# Minibinder variants against a Vibrio DUF4145 protein

The target is a DUF4145 domain-containing protein from Vibrio, possibly just one domain of it.

Target sequence: MKIKDDKNKFKGLSNIKNASTWFDVLKSDDRSAVLISCAAFDAKLERILDNSFKSGVSNKVVNQFAKRIDLCFELGLISKQVQSELHALREIRNAFAHNIFGCSFENPDVLNELKKVKSAELAGASFNEPRIYFHTAVLILDNALETVIQQNSASDA

Starting minibinder: MSEERKEELERRFKRAVEEKDPEEIREVMREVNRAGDPTFLYELFDDHPVGRVLNKRGEFLER

Here is the predicted structure of the unmutated complex.
Amino acid sequence: MKIKDDKNKFKGLSNIKNASTWFDVLKSDDRSAVLISCAAFDAKLERILDNSFKSGVSNKVVNQFAKRIDLCFELGLISKQVQSELHALREIRNAFAHNIFGCSFENPDVLNELKKVKSAELAGASFNEPRIYFHTAVLILDNALETVIQQNSASDA
Amino acid sequence: MSEERKEELERRFKRAVEEKDPEEIREVMREVNRAGDPTFLYELFDDHPVGRVLNKRGEFLER
Repeated sequence: MKIKDDKNKFKGLSNIKNASTWFDVLKSDDRSAVLISCAAFDAKLERILDNSFKSGVSNKVVNQFAKRIDLCFELGLISKQVQSELHALREIRNAFAHNIFGCSFENPDVLNELKKVKSAELAGASFNEPRIYFHTAVLILDNALETVIQQNSASDA
Repeated sequence: MSEERKEELERRFKRAVEEKDPEEIREVMREVNRAGDPTFLYELFDDHPVGRVLNKRGEFLER
């Protein structure tokens, strides 16, 4: 399923930082929330790489979420912690993609990956409420990526 | 959470961002998460961007 019918969805997803925009994600079922959040992060990683290469070379060389995460880390654009936490979310997305009938935040494999996002635990999120934990993780990672985008844009000025 | 409590948390969050105090930012986040209100947490970050409190790799600065 495409994430909305608007052909500019990846641009809109790269700007997910407004409470009203995230409100629809917060209200979505577990599968949709995970898929939409990961698509938004991948779009932001692509934007980060495009800013670094200034020509869109990232679209021709790197075309997978996992590879974009690793390239951003190898270029020093994101920390090792951000790289690891994005990979944990990627594995959660993969679990939802491969488990059509039963995947949710109550799934033990999903919870085991979610526990790897230590930044959400440090912010006081609890595994007793794994959906809140997920949203805290999304917020922290979104702000991390937005900071990279904004700092790279300011350096170009 | 009551509106009064939300107003106090927002004042604390705004001050913590202005003063570049990542420990207080995290403490406000903990209090919002304890109350189970992630929508309010997103509103705080939207209204009070934390960019200058994060390093170039998107991590909170240590004081």

All structures and outcomes here are computed predictions, not laboratory measurements.

## Helices 2 and 3 and the neighboring loops

The first variant, V50->T, is expected to be a weaker binder than its parent, the starting design. V50 lies in the loop after helix 3 and only grazes the target's N143. Threonine is similar in shape but more polar, and with it the binder cannot be placed reliably. So light a contact does little to explain that.

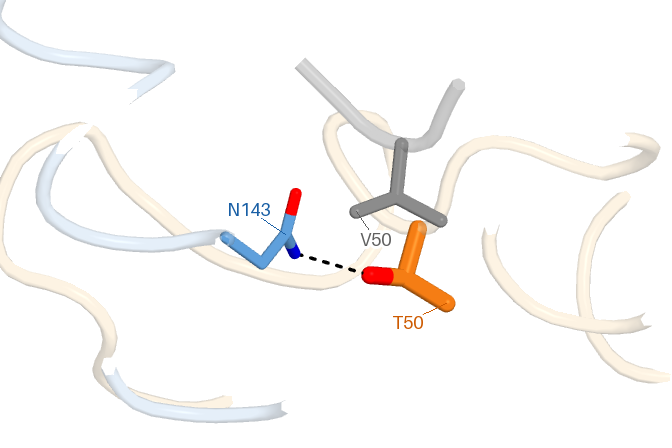
V50->T beside target N143, with the old side chain in gray, the new one in orange and target residues in blue. The close-ups each come from a single predicted structure, whose polar contacts are dashed; only those that persist from model to model count as bonds in the text.

With G36->R/E43->D, predicted binding is weaker. G36, in the loop between helices 2 and 3, brushes the target's I132, while E43 on helix 3 brushes the target's A19. The variant has no dependable pose. Losing glycine could strain the turn, and aspartate favors helices less than glutamate, but the two effects cannot be separated.

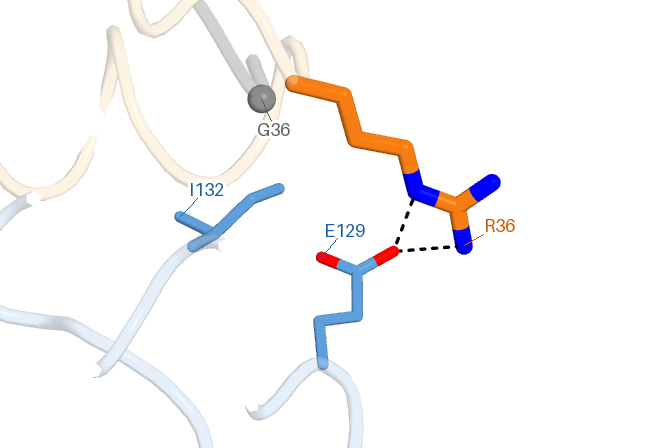
G36->R with target E129 and I132.

M29->E is expected to hurt. In the parent, this helix 2 methionine rests against the target's A123 and I140, both nonpolar. The model finds no convincing placement with glutamate, plausibly because burying a charge there is costly.

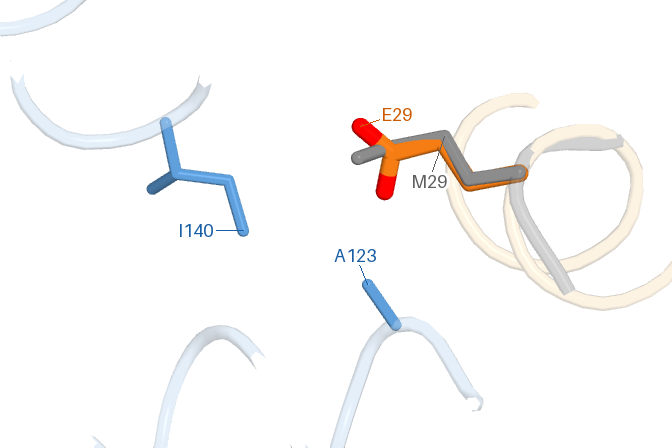
M29->E laid onto the parent's pose, with target A123 and I140.

The modelled interaction also gets weaker with D46->M/R57->L. D46 on helix 3 touches the target's N18, and R57 in the following loop lies against the target's I78 and S79. Both charged side chains become hydrophobic, and the pose becomes uncertain. Either replacement could be responsible.

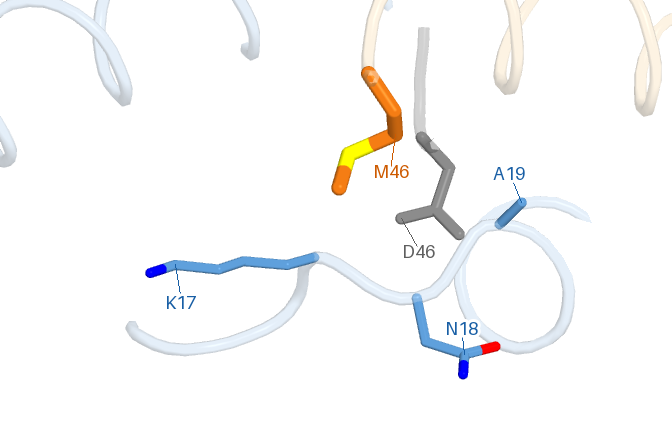
D46->M near target K17, N18 and A19.

M29->F/Y42->S gives weaker predicted binding. Y42 on helix 3 normally packs against the target's A19, W22, L26, H135 and L139, and hydrogen-bonds to the backbone of that H135. Serine is too small to fill this space, while a rigid phenylalanine may fit the target's A123 and I140 less well than methionine does. No reliable pose emerges to help divide the blame.

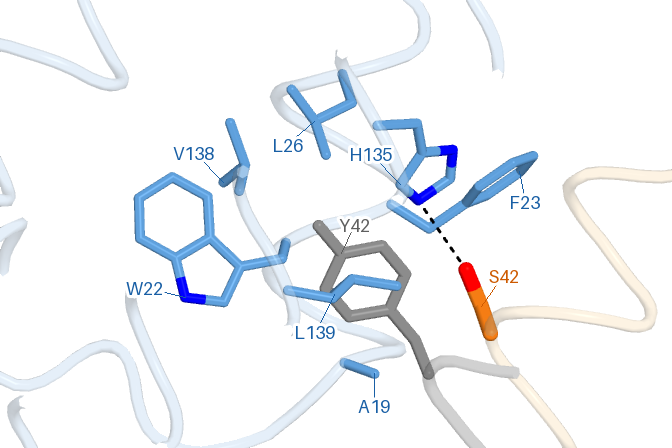
Y42->S among target A19, W22, F23, L26, H135 and L139.

## The C-terminal loop and helix 3

E59->P leaves predicted binding about unchanged, and the starting design remains the parent. The loop glutamate packs against and hydrogen-bonds to the target's S79, whereas proline merely skims the target's L122. The binder shifts: its P38, E43 and N55 pick up the target's L26, F23 and A144 respectively, while its Y42 and D46 let go of the target's A19 and N18. These gains and losses may roughly cancel.

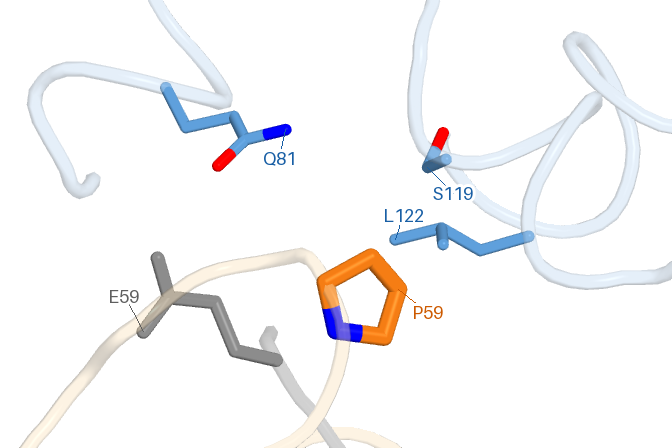
E59->P with the parent laid onto the new pose, showing target Q81, S119 and L122.

F45->S is expected to be a weaker binder. The ring of F45, on helix 3, covers the target's L139 and N143. Serine offers little nonpolar surface in its place, which probably explains why the model no longer settles on a pose.

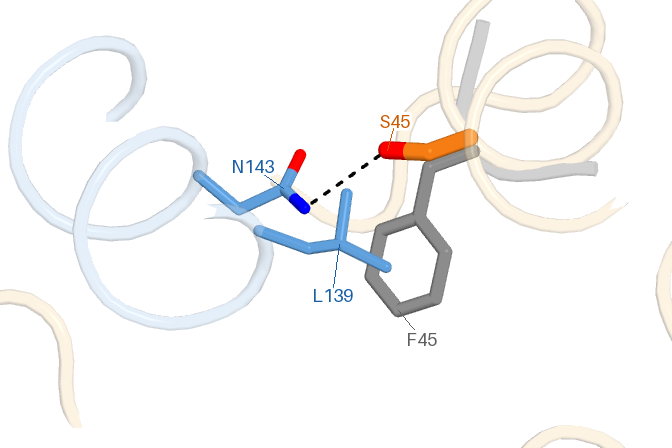
F45->S with target L139 and N143.

F45->D is likewise expected to hurt. Aspartate removes the same ring and brings a charge toward the target's L139, again leaving the placement uncertain. Taken with serine, this suggests the position needs hydrophobic bulk.

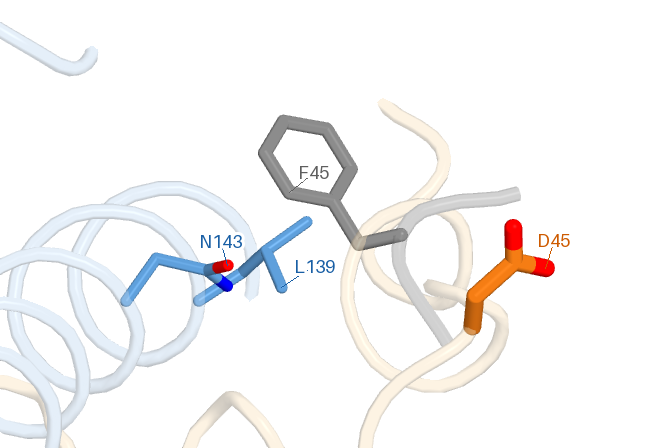
F45->D laid onto the parent's pose, with target L139 and N143.

## The helical face around target A123 and H135

With R26->L, the modelled interaction gets much stronger, and this variant becomes the parent. The helix 2 arginine has no consistent contact with the target, but leucine packs against the target's L122 and A123. It likely extends the nonpolar patch begun by M29, one helical turn away. Elsewhere, binder N33 reaches target I132, binder P38 meets target L26, and binder G51 forms a backbone hydrogen bond to target N143. Binder Y42 gives up target A19.

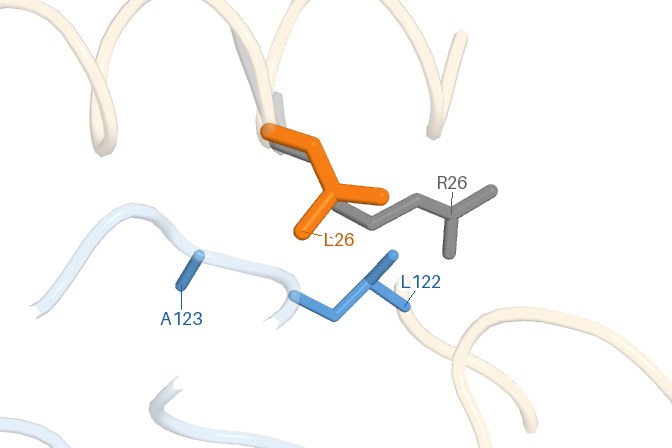
R26->L with target L122 and A123.

Y42->F weakens predicted binding relative to this new parent. The ring still meets the target's L26, H135 and L139, and trades the target's W22 for F23. Without the hydroxyl, however, the hydrogen bond to the target's H135 backbone disappears. Binder N33 also loses target I132. The hydroxyl seems to matter, perhaps by holding the ring in position.

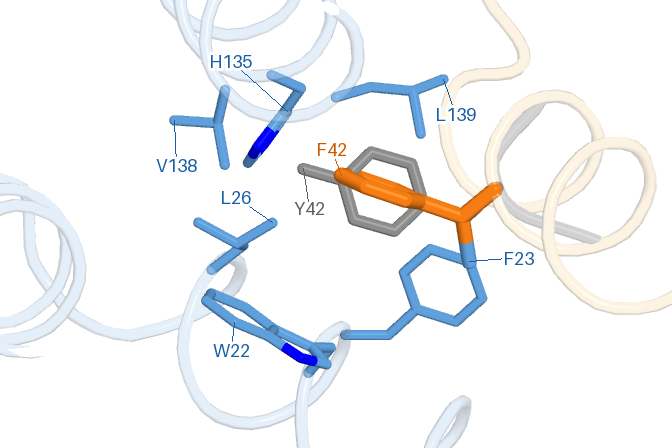
Y42->F among target W22, F23, L26, H135 and L139.

N33->H/T39->S is expected to be a much weaker binder. On helix 2, histidine keeps asparagine's hydrogen bond to the target's T136 and its packing on G124 and A125, but loses the bond to the target's A123 backbone and the contact with I132. On helix 3, serine lacks threonine's methyl group and no longer holds the target's F23. Binder P38, L41 and Y42 each lose a packing contact too, and a few new contacts elsewhere apparently fail to compensate. This pair alone cannot show which replacement costs more.

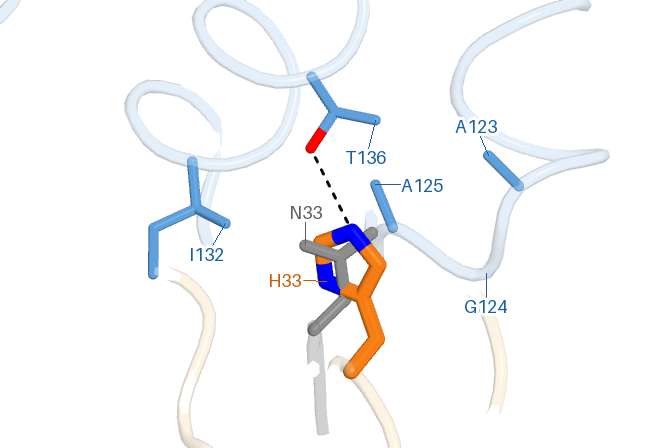
N33->H with target A123, G124, A125, I132 and T136.

Predicted binding is far weaker with Y42->Q/G58->A. Glutamine can hydrogen-bond to the target's H135, but the ring's packing against the target's W22, L26, H135 and L139 is gone. Loop position 58 goes from grazing the target's A144 to grazing its Q81. The pose moves, and binder N33, P38 and F60 each lose a contact. Removing the ring is a likely cause, though alanine may also restrict the loop.

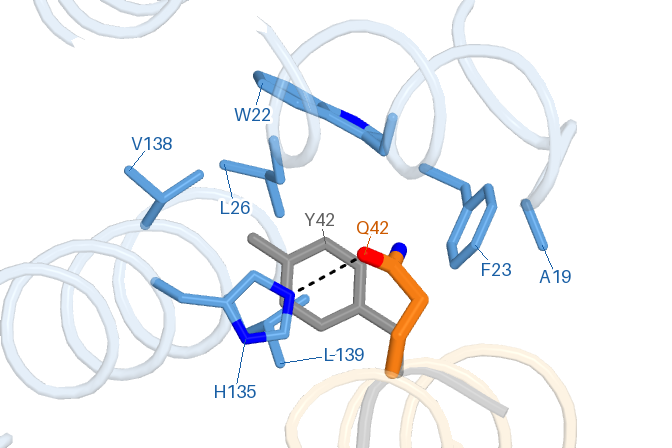
Y42->Q among target W22, F23, L26, H135 and L139.

## The loop near target S79 and the end of helix 2

L54->F/E59->D is expected to help, and it becomes the parent, with R26->L retained. In the preceding parent, these loop residues only skim the target, L54 at N143 and E59 at Q81. Phenylalanine now spreads across the target's I140, N143, A144 and T147, and the shorter aspartate hydrogen-bonds to the target's S79. Binder V50, K56 and R57 gain target N143, Q151 and I78 respectively, although binder N33 loses target I132 and binder G51 loses its bond to target N143. The loop appears better seated, but neither replacement can be credited alone.

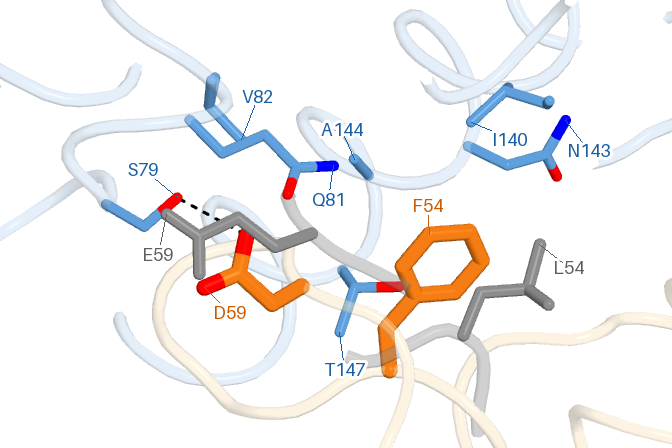
L54->F/E59->D with the preceding parent laid onto the new pose, showing target S79, Q81, I140, N143, A144 and T147.

N33->H by itself makes the modelled interaction much weaker. Histidine again bonds to the target's T136, and now packs against it, yet misses the backbone of the target's A123. Binder L41, E43 and F60 lose contacts while Y42, D46 and R57 gain some. Asparagine's compact amide probably bridges the two hydrogen-bond partners in a way the larger ring cannot.

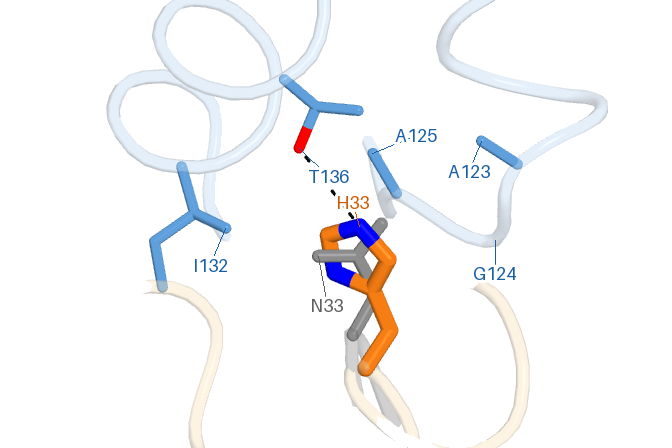
N33->H with target A123, G124, A125, I132 and T136.

R57->E is expected to hurt badly. Arginine lies along the target's I78 and S79, with a backbone-to-backbone hydrogen bond to the latter, whereas glutamate makes no lasting contact. The pose changes, pulling binder V50 off target N143 and binder F54 off target I140 and A144. Glutamate has the same backbone groups, so the shorter side chain or reversed charge presumably unseats the loop.

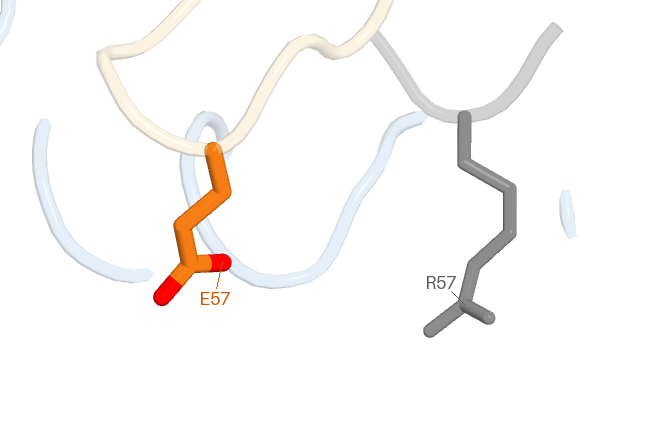
R57->E with the parent laid onto the new pose and no target residue near enough to draw.

For N33->H/D47->N, predicted binding is much weaker. Position 47 on helix 3 has no regular target contact as either residue. Histidine once more keeps the bond to the target's T136 and loses the one to the A123 backbone. Binder Y42 also releases target H135, including its hydrogen bond, and binder E43 leaves target F23. Histidine alone already carries a large penalty, and D47->N does not rescue it.

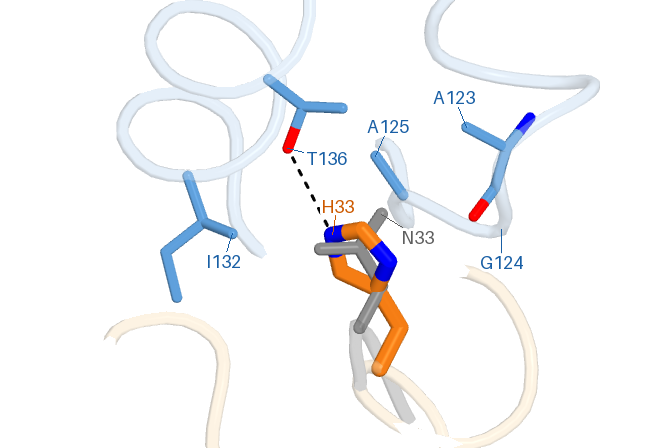
N33->H, from the variant that also carries D47->N, with target A123, G124, A125, I132 and T136.

## What this target wants

The best design carries R26->L/L54->F/E59->D. It has a confidently modelled interface and is expected to be a much stronger binder than the starting design.

Final sequence: MSEERKEELERRFKRAVEEKDPEEILEVMREVNRAGDPTFLYELFDDHPVGRVFNKRGDFLER

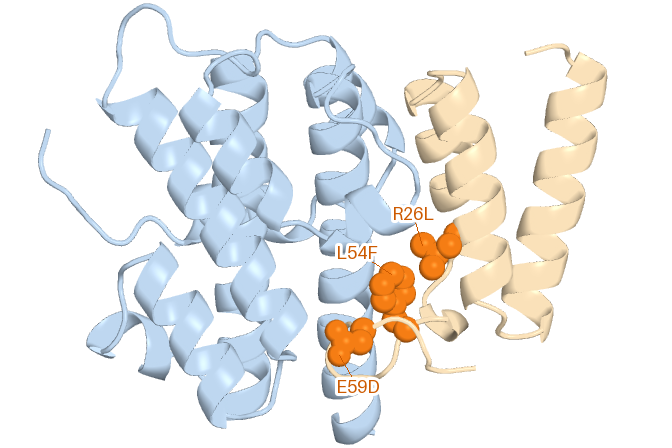
The final complex, with the target in pale blue, the binder in pale orange and side chains that differ from the start as orange spheres.

On binder helix 2, the predictions favor nonpolar side chains at 26 and 29, leucine and methionine, covering the target's L122, A123 and I140. They favor asparagine at 33, which bonds to both the target's A123 backbone and T136. Binder R30 adds backbone-directed hydrogen bonds nearby, though it is never varied.

On helix 3, they favor two aromatic residues. Y42 supplies a ring for the target's W22, F23, L26 and L139, plus a hydroxyl for the H135 backbone. F45 covers the target's L139 and N143.

In the binder's loop, they favor F54 together with D59, giving a broad ring against the target's I140 to T147 surface and a short hydrogen-bond acceptor at its S79. Arginine at 57 appears to hold that loop in place, while position 59 looks more tolerant.

The changes to avoid, by these predictions, are a negative charge at binder positions 29 or 57, small polar residues at 45, histidine at 33, threonine at 50, and losing either the ring or the hydroxyl of Y42.